Client: A phenylalanine on one of the target's helices faces my minibinder. The target is a heme-degrading domain-containing protein from Bacillota, possibly just one domain of it.

Target: MENYYNYFVNKGNHPNKLDILKEEHKYIFEYFNLQTAALIMDKIIDEAKYYNRPFAARIVYNNKIIRQCFVNSYNEESIKWLGRKERVCLETKHSSYFIFLDNIDTHNYNQMIFDEEYGLCGGSFPIFIKGVPAGAITVTGLRPHEDHQVIVKALEKLF

Starting binder: MIIETDEELEAFIERFFAEYPDLTARQRRMVVDTYNRMTGGEPLDAEDVAAILEYFVDLIRQL

Co-folded model of the target and the binder:
Amino acid sequence: MENYYNYFVNKGNHPNKLDILKEEHKYIFEYFNLQTAALIMDKIIDEAKYYNRPFAARIVYNNKIIRQCFVNSYNEESIKWLGRKERVCLETKHSSYFIFLDNIDTHNYNQMIFDEEYGLCGGSFPIFIKGVPAGAITVTGLRPHEDHQVIVKALEKLF
Amino acid sequence: MIIETDEELEAFIERFFAEYPDLTARQRRMVVDTYNRMTGGEPLDAEDVAAILEYFVDLIRQL
Repeated sequence: MENYYNYFVNKGNHPNKLDILKEEHKYIFEYFNLQTAALIMDKIIDEAKYYNRPFAARIVYNNKIIRQCFVNSYNEESIKWLGRKERVCLETKHSSYFIFLDNIDTHNYNQMIFDEEYGLCGGSFPIFIKGVPAGAITVTGLRPHEDHQVIVKALEKLF
Repeated sequence: MIIETDEELEAFIERFFAEYPDLTARQRRMVVDTYNRMTGGEPLDAEDVAAILEYFVDLIRQL
């Protein structure tokens, strides 16, 4: 029964931010093309279906949306939240979940919390190719930690 | 105990901020806007609403 309340005020059962950073270092691509993005999206859909909730996902590579899906979720709110989480990821070059967790201790990103253009919560994960940032994988519609985990589980099956 | 409607939420928020007279109108607006954005209008019980608002008040005071 996790909700936004547990992430902001009740100190829900958050992972250690260093474990999230290890995920980011583990899932660095050697190469990345349109077929890679298609496989990631298929695995995201497979993982997310267990939640029986509407969700959306998109993959941005070289500043272009190269894959996008809406599962019972095509609406303005889903599109806004994809963009909010993605912006955190693209600007910081970290998963939005790492930045959320880091902010709990450091308060370096409090201004993002109050800015409608950002979504400081889990659900966006960076694409690095040979150590160079190239894009983001974003999921919304589940709880933020579930959105993040769906991406990680999809990557786990490819690595 | 569950705050179900926009009217109930608005009334609750008004009573909540009566306990924080030091906040400016701008600060209150930022907290309320952020609360609404982050919760998406999800019905929550009054204790959860208060806890989330208090968290955002603590953060806005650090800016």

Consultant: That is the target's F114. With its neighbour I113, it forms a hydrophobic patch against the binder's second and third helices. Every structure and effect here is a prediction, with no binding measurements behind it. Each mutant is built on and compared with the reference, the best binder so far.

Client: What happens with R37S and F56W?

Consultant: Predicted affinity decreases sharply. In the reference, the binder's R37 lies against the target's R84 and E116 and hydrogen-bonds to the I113 backbone, while the binder's F56 covers I113 and F114. Serine may be too short, or tryptophan too bulky, but the mutant has no reliable pose to settle it.

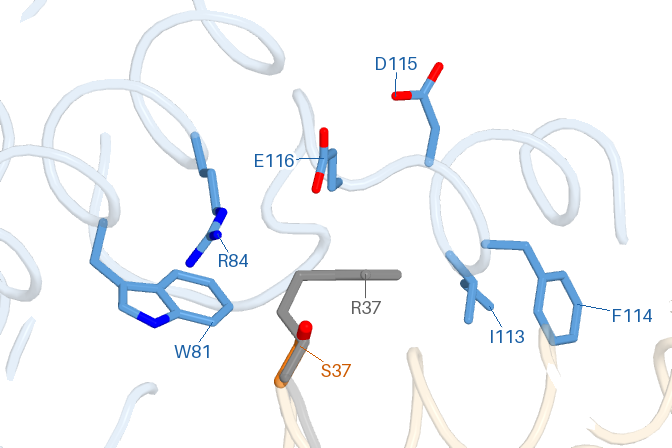
R37S, overlaid on the earlier pose near the target's R84, I113 and E116, with the old side chain gray, the new orange and the target blue. Only one of the repeated predictions is pictured each time, with dashes for its possible hydrogen bonds; only those that persist from model to model count as bonds in the text.

Client: E42Q with A51W?

Consultant: Predicted affinity decreases. Removing the charge at binder loop position 42 trades a salt bridge to the target's R143 for contact with its N3. The tryptophan, on helix 3, meets the target's K11 instead of V9. Losing the ion pair is one plausible cost.

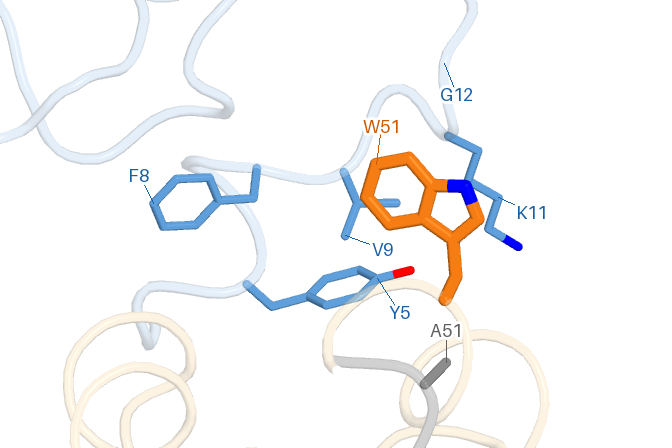
A51W beside the target's V9 and K11.

Client: And I52V with Q62N?

Consultant: This pair decreases predicted affinity. Both swaps shorten helix 3 side chains. Position 52 loses its contact with the target's Y5, and position 62, which grazed the target's H107 and N110, now brushes only N110. Reach may matter here.

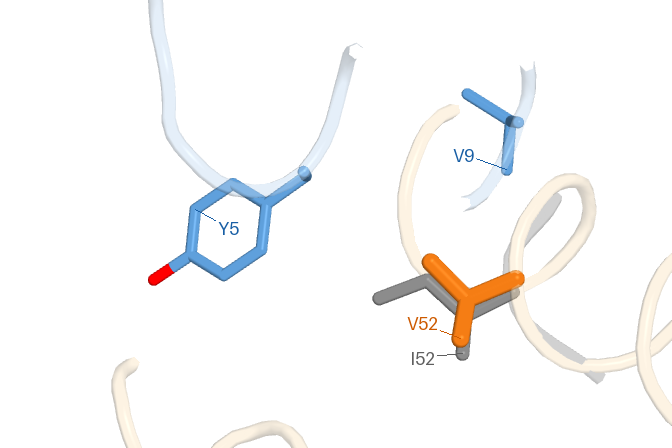
I52V near the target's Y5 and V9.

Client: How about I52M and I60V?

Consultant: Predicted affinity decreases. The methionine exchanges the target's Y5 for Y7 and F8, while the valine keeps isoleucine's contact with the target's F114. These contacts offer no clear explanation.

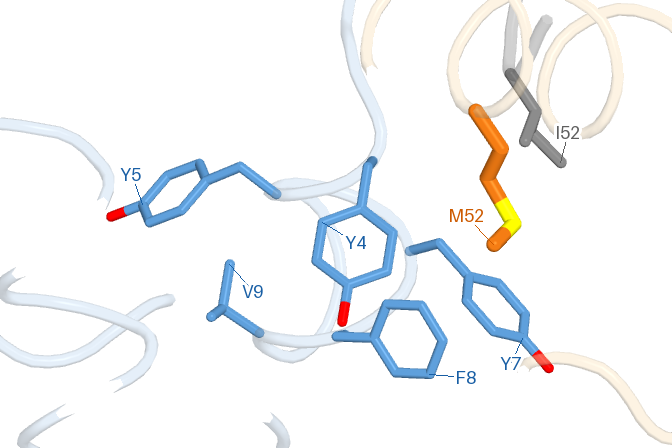
I52M among the target's Y5, Y7 and F8.

Client: T39F together with L63M?

Consultant: The decrease in predicted affinity is large. Position 39, on helix 2, had no stable partner and now reaches the target's F8 and H14, but the binder's M38 loses the target's W81. The terminal methionine keeps the target's F114 and gives up N110. The new ring may crowd its neighbour.

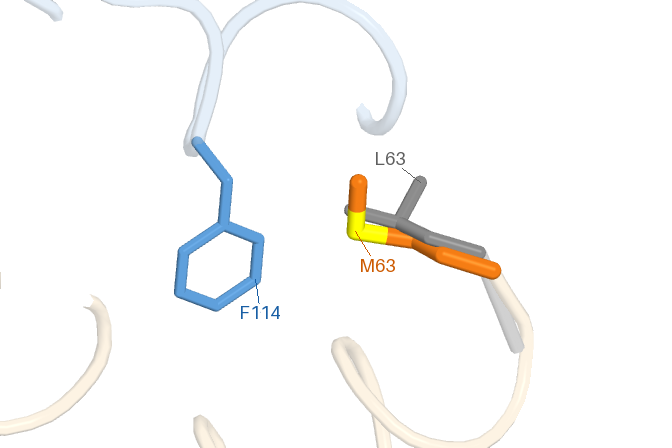
L63M by the target's F114, with the old binder overlaid on the new pose.

Client: What about A51Y and F56W?

Consultant: Predicted affinity decreases steeply. The tyrosine still touches the target's V9 and the tryptophan its I113 and F114, but the binder's L59 loses I113. Extra bulk could be propping helix 3 away, though either swap might be responsible.

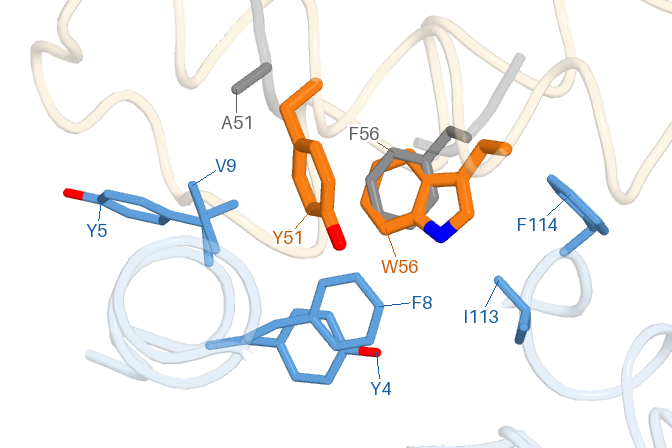
F56W and A51Y with the target's V9, I113 and F114.

Client: F56M with I60V?

Consultant: They decrease predicted affinity. Both positions still touch the target's F114, but position 56 no longer reaches its I113. A flexible methionine may cover this patch less well than a ring.

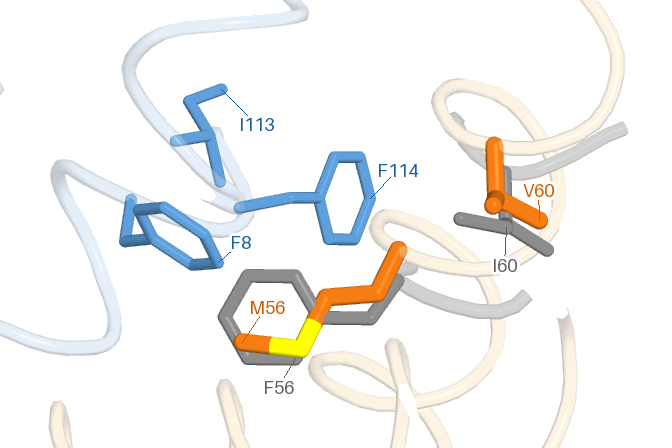
F56M and I60V facing the target's I113 and F114.

Client: And F56Y with L59T?

Consultant: Predicted affinity increases, and this mutant becomes the reference. Tyrosine keeps the target's I113 and F114, and threonine keeps those and N110. Elsewhere, the binder's Y55 and Q62 gain hydrogen bonds to the target's N103 and N110 respectively, and the binder's D48 meets the target's N6. Perhaps the smaller, polar threonine lets helix 3 settle better, but neither swap is tested alone.

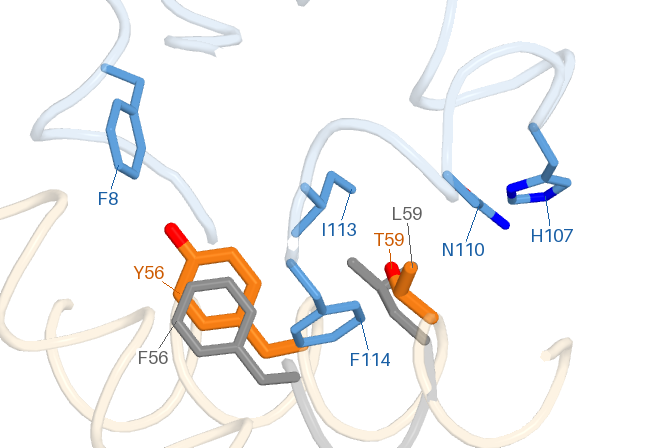
L59T and F56Y against the target's N110, I113 and F114.

Client: How do T39V and I60V fare?

Consultant: They increase predicted affinity, so both are carried into a new reference. T39 only grazed the target's Y7, whereas valine nestles against Y7 and F8. Replacing a hydroxyl with a methyl plausibly suits those rings. The binder's E42 gains a salt bridge to the target's R53. The binder's V60 keeps the target's F114, although Y56 loses it. I60V also appears in mutants that fare worse, so its contribution is uncertain.

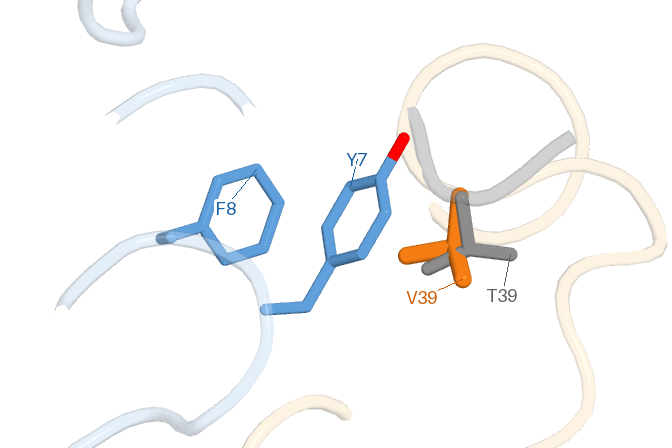
T39V beside the target's Y7 and F8.

Client: M38I with E42D?

Consultant: There is a large decrease in predicted affinity. Isoleucine, on helix 2, keeps the target's F8 and W81 but misses C121. Aspartate loses the target's Y7 and the salt bridges to R53 and R143, probably because it is shorter. The binder's V39 and D48 also lose contacts.

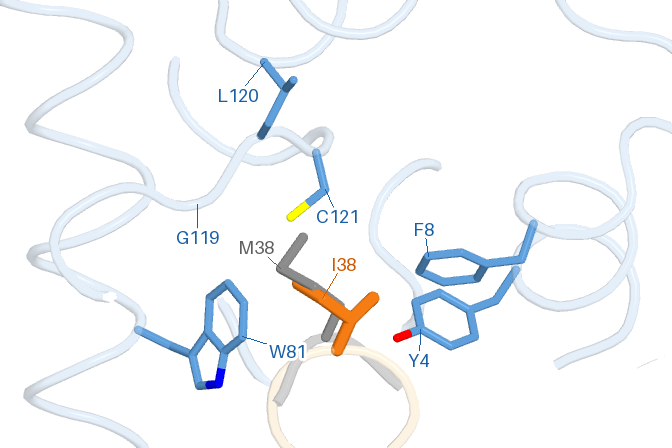
M38I among the target's F8, W81 and C121.

Client: T59L and Q62R?

Consultant: Predicted affinity decreases greatly. Leucine retains the target's I113 and F114 but not N110. Arginine still touches the target's H107, without the hydrogen bond that glutamine makes there in this reference. The binder's Y55 loses the target's N103 and I113, suggesting a disturbed fit along helix 3.

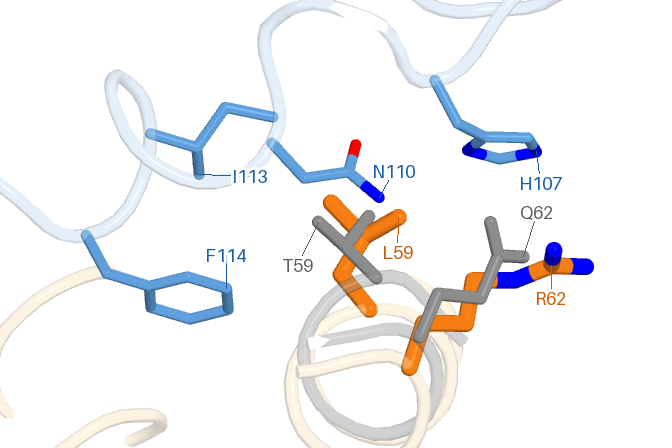
T59L and Q62R near the target's H107, N110, I113 and F114.

Client: What about E10N with A51G?

Consultant: Predicted affinity is essentially unchanged, and the reference stays. Position 10, on helix 1, has no lasting target contact either way. Position 51 goes from skimming the target's Y4 and Y5 to skimming only Y4, so there seems little to lose.

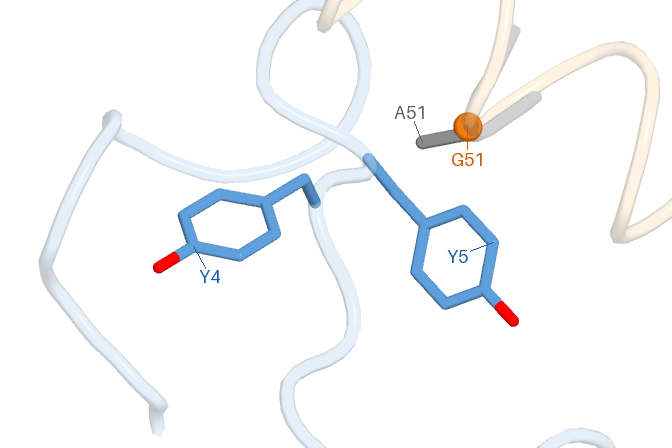
A51G near the target's Y4 and Y5.

Client: And M38Y with A51G?

Consultant: Predicted affinity holds about level, so neither is kept. Tyrosine retains methionine's partners, the target's F8, W81 and C121, adds G119 and L120, and hydrogen-bonds to the L120 backbone. Glycine only brushes the target's N3 and Y4. There is apparently room for a ring at 38, but the added contacts bring no net gain.

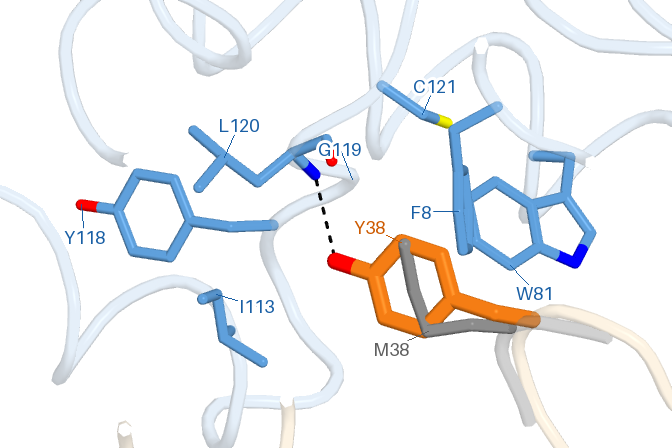
M38Y among the target's F8, W81, G119, L120 and C121.

Client: E42D paired with T59L?

Consultant: Predicted affinity decreases sharply. Aspartate hydrogen-bonds to the target's Y7 but forms neither of glutamate's salt bridges, and leucine again lacks the target's N110. The binder's V39 and I52 also lose the target's F8. The right charge seems insufficient without the reach.

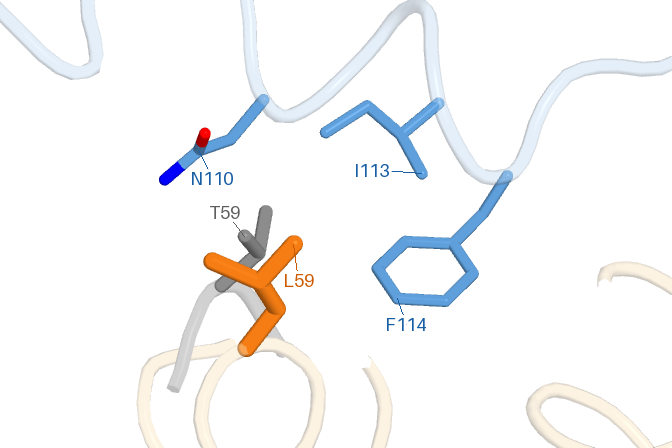
T59L beside the target's N110, I113 and F114.

Client: How about L44F and Y56L?

Consultant: They cause a large decrease in predicted affinity. Loop position 44 moves from the target's Y7 to Y4, and position 56 from its I113 to F114. The whole pose shifts, pulling the binder's M38 off the target's W81 and C121, and its V39 off Y7. The altered shapes may no longer fit both patches at once.

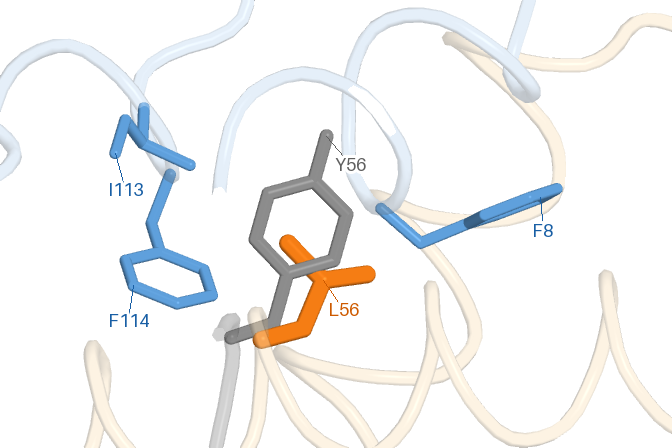
Y56L near the target's F8, I113 and F114.

Client: V39T with T59L?

Consultant: Predicted affinity decreases. Threonine at 39 loses the target's F8 and only grazes Y7, and the binder's E42 loses the target's R53. The binder's L59 and L63 both miss the target's N110. Every return to leucine at 59 fares worse, which points toward threonine, though another swap always accompanies it.

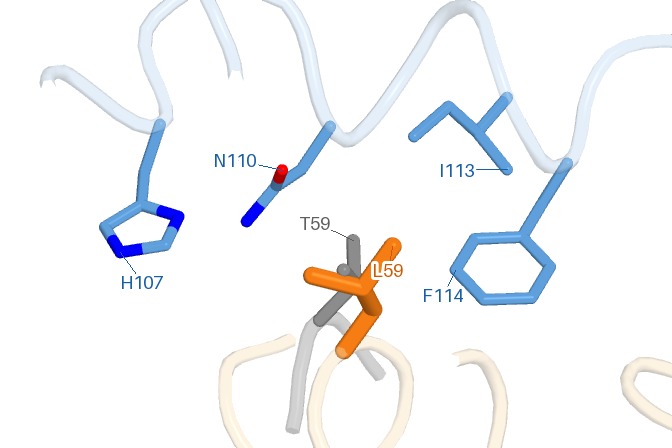
T59L with the target's H107, N110, I113 and F114.

Client: And V39P with L44A?

Consultant: This mutant decreases predicted affinity. Proline leaves the target's Y7 and F8 for W81, and alanine loses Y7. The binder's R37 gives up its hydrogen bond to the target's I113 backbone, and its M38 loses F8. New contacts, including a salt bridge from the binder's D48 to the target's R143, apparently do not compensate. Proline may distort helix 2.

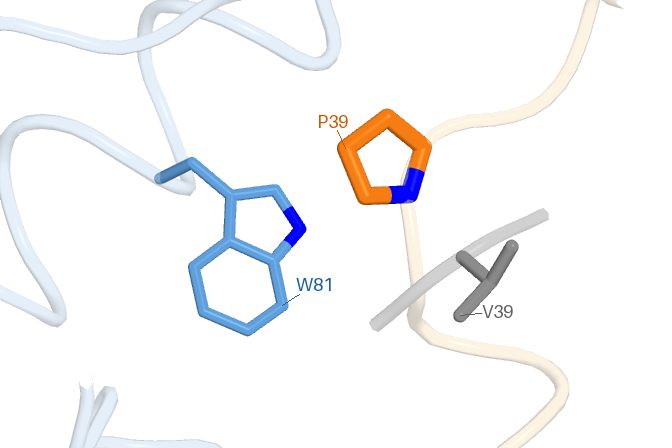
V39P by the target's W81, with the old binder overlaid on the new pose.

Client: Which design is best overall?

Consultant: The one carrying T39V, F56Y, L59T and I60V. Its predicted affinity is far above the starting binder's, and its interface is modelled with confidence.

Final binder: MIIETDEELEAFIERFFAEYPDLTARQRRMVVDTYNRMVGGEPLDAEDVAAILEYYVDTVRQL

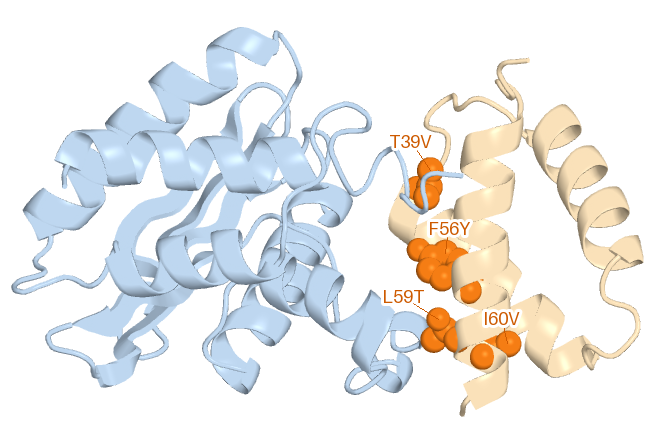
The final complex, with the target pale blue, the binder pale orange and side chains that differ from the start as orange spheres.

Client: So what does this target want from a binder?

Consultant: The predictions favor two hydrophobic patches edged with polar contacts, although paired swaps make each preference an inference. The target's I113 and F114 are covered by the binder's M30, T34, Y55, Y56, T59, V60 and L63, with tyrosine at 56 and a small threonine at 59 the favored combination. The target's Y7, F8 and W81 suit a long or aromatic residue at binder position 38, a compact valine at 39, and aliphatic side chains at 44 and 52.

Around the edges, the favored binder keeps glutamate at 42 for the target's R53 and R143, and arginine at 37 for the I113 backbone. Its D48, Y55 and Q62 hydrogen-bond to the target's N6, N103 and H107, respectively. The predictions argue against shortening or neutralizing 42, large rings at 51, phenylalanine or proline at 39, tryptophan or a non-aromatic residue at 56, and leucine at 59.